# Substitutions in a minibinder against the NAS-9 peptidase domain

A glutamate surrounded by histidines, the catalytic signature of this family of zinc enzymes, marked the binding site on the peptidase M12A domain of zinc metalloproteinase NAS-9 from Caenorhabditis elegans. A 76-residue minibinder was varied against this site. All structures and all gains or losses in binding were computed predictions, untested by experiment.

Target sequence: SAVQKWDIWKPIQYTLDDSLEESDKKDIRDALHEISINTCILFRYNATPKGYHLNYMKVDSTTFCGLSYVGRTDPANPIYLSFQCGDNRGVAMHETMHALGVSHQHLRLDRDKYIKIDWSNIDPQHYDTFAISDAKLYTSYGTKYAYDSIMHYNAYLGAKDPNKPTMIPLVNPQENTPKLGQRAKLTRGDIRLLKKMYCR

Starting binder: MTLEEVKEKYKSMSSEEKRKLAIEVAEKYKNSSPEERKLAIDMVIVILFGPNAESDSPGSPENIDLFKKLLEMLRN

Backbone model:
Amino acid sequence: SAVQKWDIWKPIQYTLDDSLEESDKKDIRDALHEISINTCILFRYNATPKGYHLNYMKVDSTTFCGLSYVGRTDPANPIYLSFQCGDNRGVAMHETMHALGVSHQHLRLDRDKYIKIDWSNIDPQHYDTFAISDAKLYTSYGTKYAYDSIMHYNAYLGAKDPNKPTMIPLVNPQENTPKLGQRAKLTRGDIRLLKKMYCR
Amino acid sequence: MTLEEVKEKYKSMSSEEKRKLAIEVAEKYKNSSPEERKLAIDMVIVILFGPNAESDSPGSPENIDLFKKLLEMLRN
Repeated sequence: SAVQKWDIWKPIQYTLDDSLEESDKKDIRDALHEISINTCILFRYNATPKGYHLNYMKVDSTTFCGLSYVGRTDPANPIYLSFQCGDNRGVAMHETMHALGVSHQHLRLDRDKYIKIDWSNIDPQHYDTFAISDAKLYTSYGTKYAYDSIMHYNAYLGAKDPNKPTMIPLVNPQENTPKLGQRAKLTRGDIRLLKKMYCR
Repeated sequence: MTLEEVKEKYKSMSSEEKRKLAIEVAEKYKNSSPEERKLAIDMVIVILFGPNAESDSPGSPENIDLFKKLLEMLRN
């Protein structure tokens, strides 16, 4: 079904599950703050929300960094975070972007103009992680492909040989390869996308 | 079954077989020790989303729905 956007005329409500430690909560609040200071999107903590909301939870696992639905879900969006991958604030921000309706950058319809995929270094069972997004469900809202997007995977996603990349930028590869997979900040392209989705 | 056996078995499974195995793991361990339930959560994640410890993992909505249910079973 179609990706559901949030109604943002009021702040988006969120909860913080009892599984979260205080440092985890700080990382989440800092992630939400970065989104809010750069866009029109506001968040408000509410321990007992009655409608749509984000529900942040810790899952103590070394097998993943974060997990979120793409787009608003009824009645709540669980956002699962391990806090075991480093850049924990950035991972929280990445998963929140998913909940807001943003898909991965390397799955854009135009991705083949911007990256070369080395299929020989990808186990066939992982080919689905490179499947281009369904245009009926996902759109880039006219934004440019951004190698430094917080929604772009690193160059080694799905690699059989971890010393060889699976994704190689076609534009200025020396400059752009190290940008792939960053989780330190919301970048200019990320901000523009959110503004186009929600602020106009 | 071990996490390593899951990582190997996962590779040859259809989506339906993965979902069935994830349910079996959760049912087997739901009344087990906290350490065994933590291992079961790891196994469920690998079954449904693959062994991607270093990646963000937005799985299919169907697999996320199932994970949500199984996680509630294993966290209690």

The glutamate was target E95, and the histidines were H94, H98 and H104. Binder helix 3 lay against target D60 to L67, helix 4 covered target Y69 and Y80, and the loop between them reached the histidines. A script chose the substitutions, and each variant was built on and compared with the incumbent, the best design at that point.

Variant 1. D65N, in helix 4, was predicted to be neutral. The aspartate had rested on target Y69 and hydrogen-bonded to it, whereas the uncharged asparagine only grazed target P78. The binder shifted, and new contacts, including a salt bridge from its K11 to target D128, may have offset the loss. The starting design remained the incumbent.

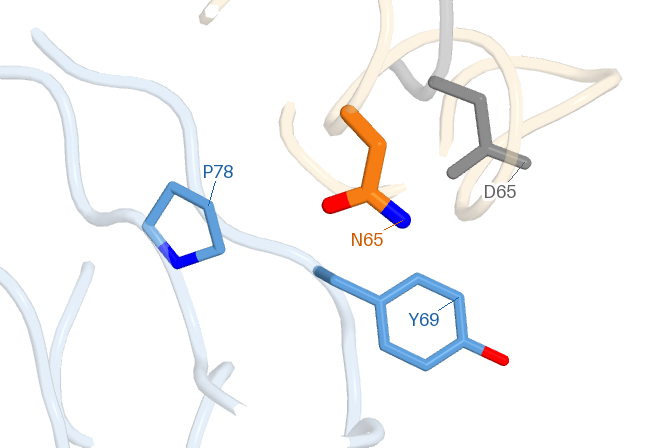
D65N with target Y69 and P78, showing the old side chain in gray, the new one in orange and target residues in blue. These views use one predicted model apiece and draw its polar contacts as dashes; some don't hold up in repeat predictions, and the text doesn't count them.

Variant 2. S55I, in the loop, ranked better and became the incumbent. Serine had leaned on target Y153, while isoleucine lightly touched target F64, C65, G66 and Y153. Binder A53 also gained a main-chain hydrogen bond with target C65. Because its own contacts were light, the β-branched isoleucine may have helped by restricting the shape of the loop.

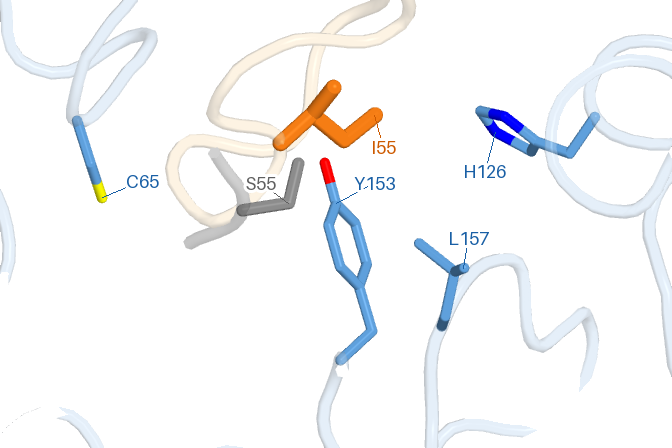
S55I with target C65, H126, Y153 and L157.

Variant 3. A53P, also in the loop, ranked about level with the incumbent and was not kept. Proline preserved alanine's contact with target F64 and added target T63, but the main-chain hydrogen bond with target C65 disappeared. Binder I55 settled against target H126 and L157, so extra packing plausibly balanced the missing bond.

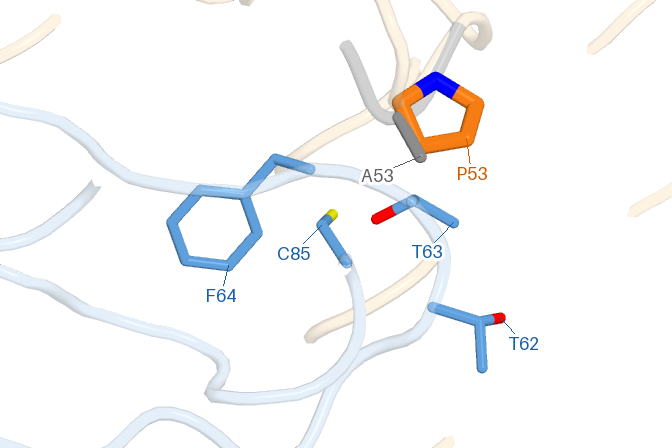
A53P with target T62, T63, F64 and C85.

Variant 4. Y10I, in helix 1, was predicted to be beneficial and was carried forward. Tyrosine had brushed target Q125 and H126, and the smaller, nonpolar isoleucine brushed only Q125. Binder K11 lost a backbone hydrogen bond to that same glutamine. These contacts did not explain the improvement.

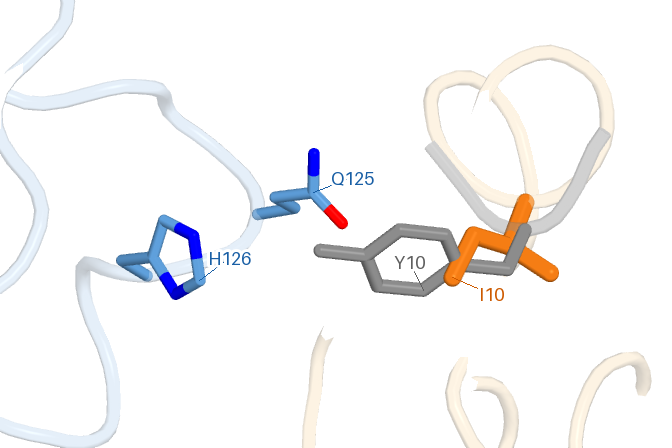
Y10I with target Q125 and H126.

Variant 5. K28E, a charge reversal in helix 2, left the ranking essentially unchanged and was set aside. Neither side chain made lasting contact with the target. In the loop, binder E54 gained contacts with target C65 and Y153, while binder D56 lost its salt bridge to target R183.

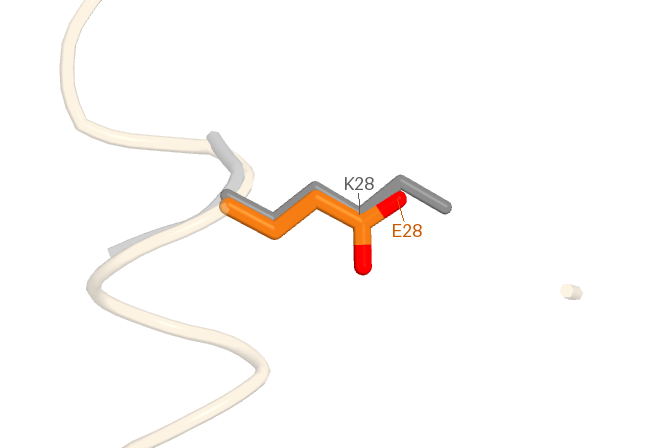
K28E, with no target residue near enough to be drawn.

Variant 6. With L3H, in helix 1, the design was predicted to bind far worse, and leucine was retained. Leucine had only skimmed target T63, and histidine made no persistent contact, a difference too small to explain the outcome. The more polar ring may have disturbed the binder's own helix packing; helix 4 did lose contacts with target V59 and Y69.

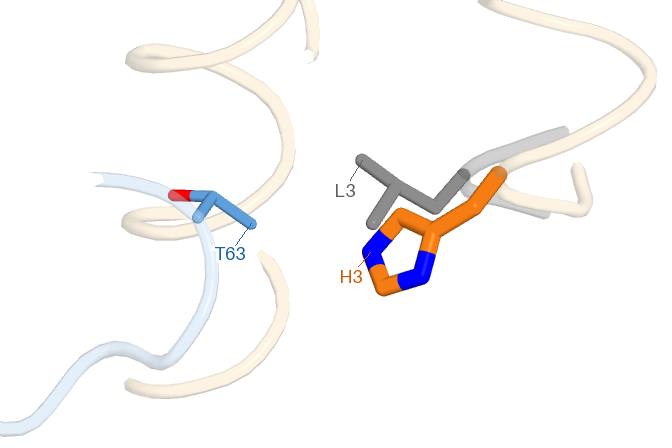
L3H with target T63.

Variant 7. E54M+D56M, which removed two negative charges from the loop, was predicted to be neutral. M54 lay against target C65, which glutamate had only grazed. M56 gave up aspartate's hydrogen bond to target H94 and salt bridge to target R183, and nestled among target C65, V91, H94 and E95. New packing and relief of repulsion from target E95 may have compensated, although the substitutions could not be judged separately. The incumbent stood.

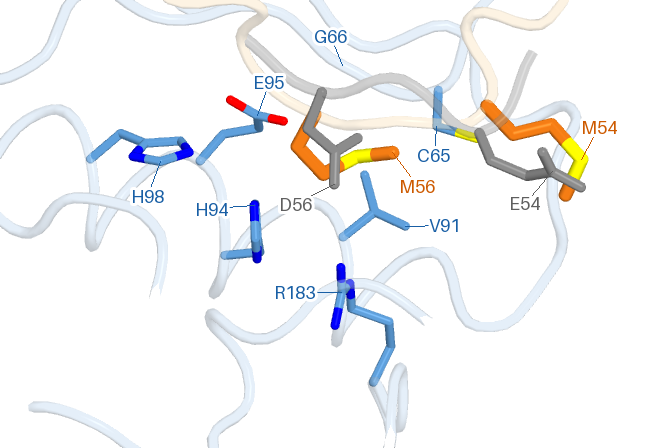
E54M+D56M with target C65, V91, H94, E95, H98 and R183.

Variant 8. D56Y ranked slightly worse and was dropped. Tyrosine rested on target H104, T129 and Y153 and formed a main-chain hydrogen bond with target G66, but lacked aspartate's links to target H94 and R183. The binder's helices also lost contacts with target D17, V59 and D60, suggesting that fitting the bulky ring into the loop carried a small cost elsewhere.

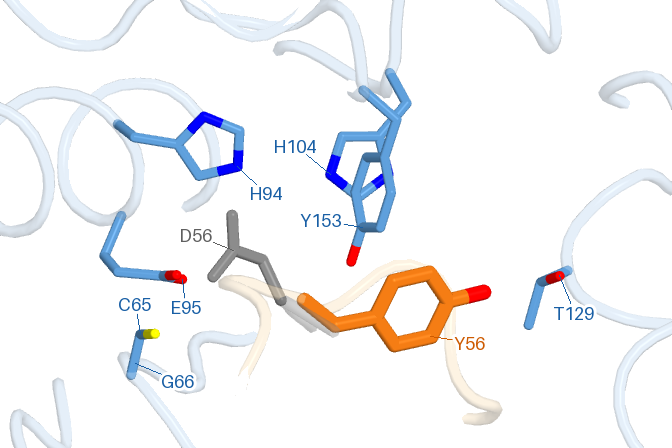
D56Y with target G66, H94, E95, H104, T129 and Y153.

Variant 9. With A53P+P58D, both in the loop, the design was predicted to bind better and became the incumbent. P53 lay on target T63 and F64 while keeping the main-chain bond with target C65. P58 had made no stable contact, whereas D58 hydrogen-bonded to target S103 and H104, polar partners suited to a carboxylate. The earlier neutrality of A53P pointed toward P58D or the combination, but P58D was not tested alone.

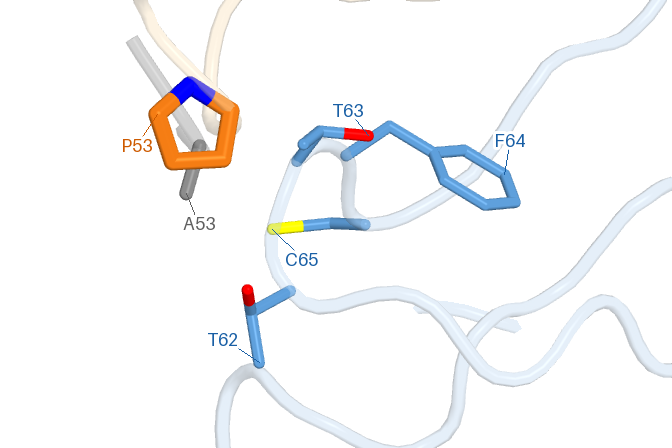
A53P with target T62, T63, F64 and C65.

Variant 10. D56V ranked about the same as the new incumbent and was not adopted. Aspartate had hydrogen-bonded to target H94, H98, H104 and Y153, while valine turned to the hydrophobic target residues F64 and L67. Nonpolar packing and removal of a negative charge beside target E95 may have made up for the polar network.

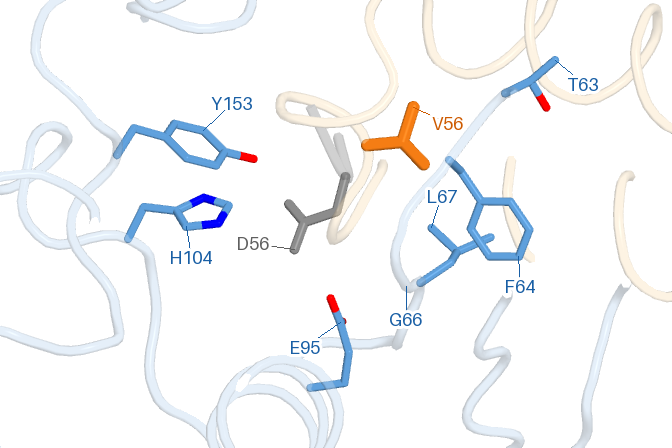
D56V with target F64, G66, L67, E95, H104 and Y153.

Variant 11. D56N was predicted to be deleterious, so aspartate stayed. Asparagine kept contact with target H104 and Y153 but lost the hydrogen bonds to target H94 and H98, and binder P51 left target Q125 and H126. Loss of charge alone was an unlikely cause, since valine had been tolerated. The amide may have weakened the polar network without supplying hydrophobic packing in return.

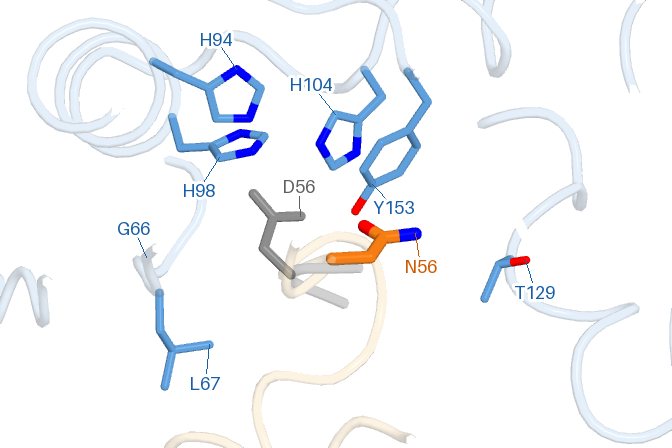
D56N with target H94, H98, H104, T129 and Y153.

Variant 12. D58S+P61Y, spanning the loop and helix 4, was predicted to be neutral and was not retained. Serine surrendered aspartate's hydrogen bonds to target S103 and H104 and leaned on target H98. Tyrosine maintained proline's contact with target Y69 and added a hydrogen bond to the backbone of target V70. A loss and a gain may have cancelled, or both substitutions may have mattered little.

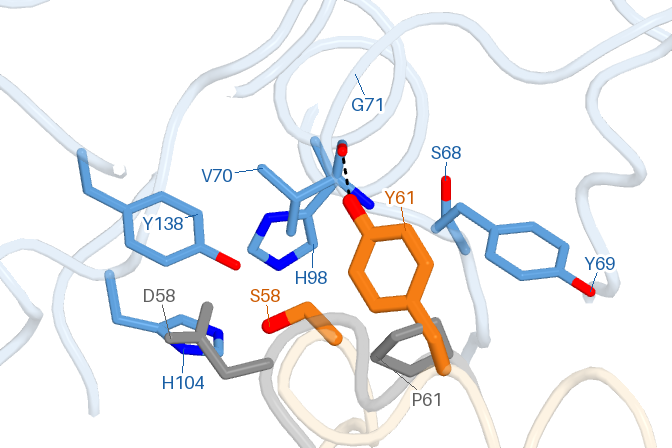
D58S+P61Y with target S68, Y69, V70, H98 and H104.

Variant 13. P53K, in the loop, ranked on a par with the incumbent, which kept its proline. Lysine preserved the packing against target T63 and F64 and the main-chain bond with target C65, and extended to target C85. Its aliphatic stem probably served much as the proline ring had.

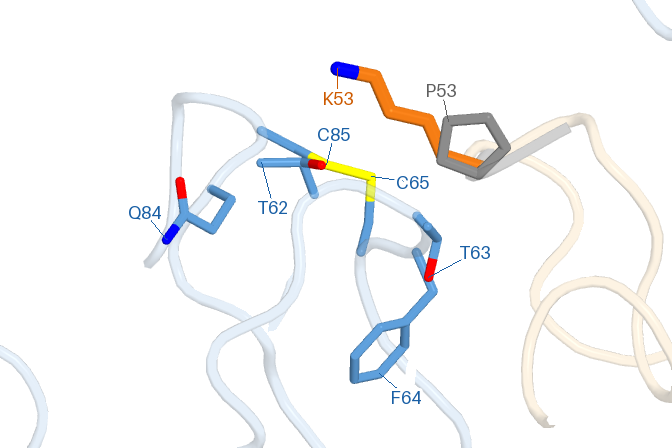
P53K with target T63, F64, C65, Q84 and C85.

Variant 14. V46H+G59I, in helix 3 and the loop, ranked far worse and was discarded. Valine had sat against target T63, which histidine hardly reached. Glycine had grazed target V70, whereas isoleucine pressed on target L107 and T129. The binder moved, and its D42 and I45 also lost their packing against target T63. Either a polar ring on the helix face or added bulk at a flexible glycine could have caused the displacement.

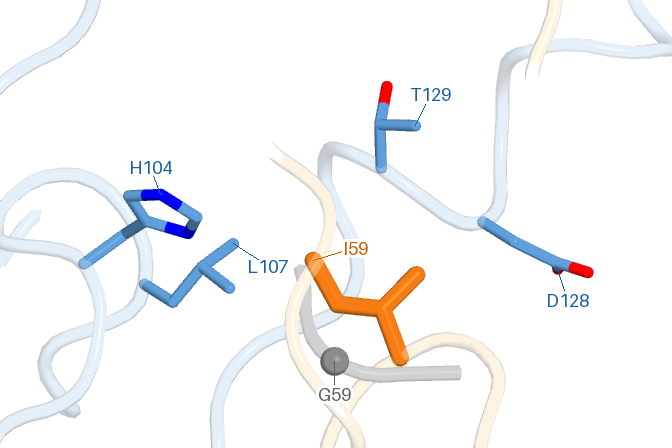
G59I with target H104, L107, D128 and T129, the old binder superimposed on the new pose.

Variant 15. With P53K+S57A, both in the loop, the design was predicted to bind slightly worse and was not kept. K53 contacted target T63, F64 and C85 but lacked the main-chain bond with target C65. Serine had brushed target Y153, whereas alanine lay against target L67, S68 and H98. Since P53K alone had been neutral, the small penalty probably came from adding S57A, perhaps through a rearranged loop.

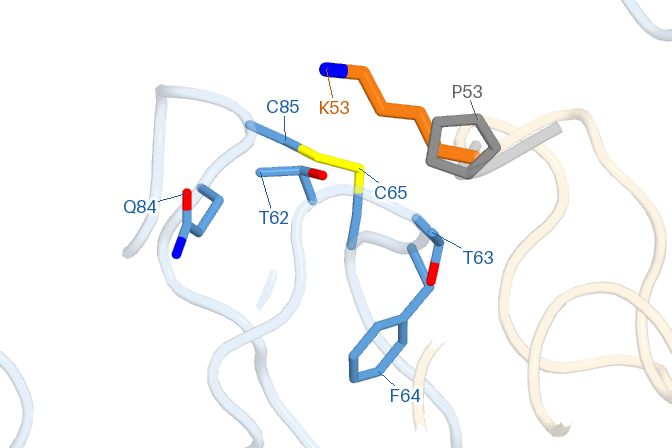
P53K with target T62, T63, F64, C65 and C85.

The best design overall was variant 9, carrying Y10I+A53P+S55I+P58D. It ranked far better than the starting binder, and its interface was modelled with confidence.

Final binder: MTLEEVKEKIKSMSSEEKRKLAIEVAEKYKNSSPEERKLAIDMVIVILFGPNPEIDSDGSPENIDLFKKLLEMLRN

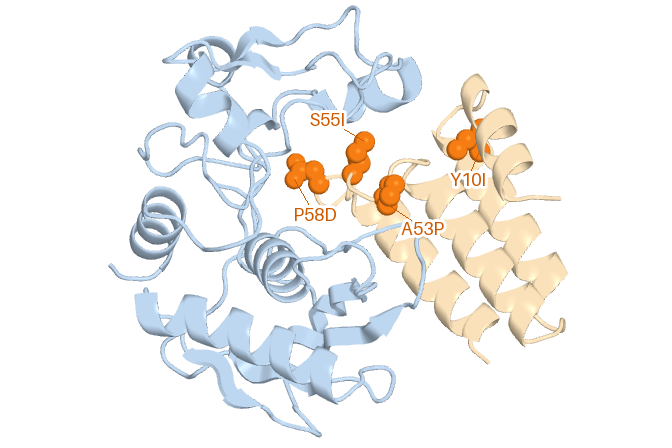
The final complex, with the target in pale blue, the binder in pale orange and side chains that differ from the start as orange spheres.

The predictions favored a binder with two largely hydrophobic helix faces flanking a loop in the histidine site. On helix 3, nonpolar I45, V46 and F49 covered target T63, F64 and L67, while binder K38 and D42 hydrogen-bonded to target D60 and S61. On helix 4, P61, I64, F67 and L71 covered target Y69, Y80 and V59. Most of these positions were never varied, so their roles rested on modelled contacts.

In the binder's loop, the favored arrangement had isoleucine at 55, proline or lysine at 53 with the backbone bonded to target C65, and aspartates at 56 and 58 facing the target histidines. Neither acid was indispensable: valine was tolerated at 56, as was serine at 58 alongside P61Y. At the edge of the interface, isoleucine was preferred to tyrosine at binder position 10. The predictions argued most strongly against L3H and V46H+G59I, plainly against D56N, and mildly against D56Y and P53K+S57A.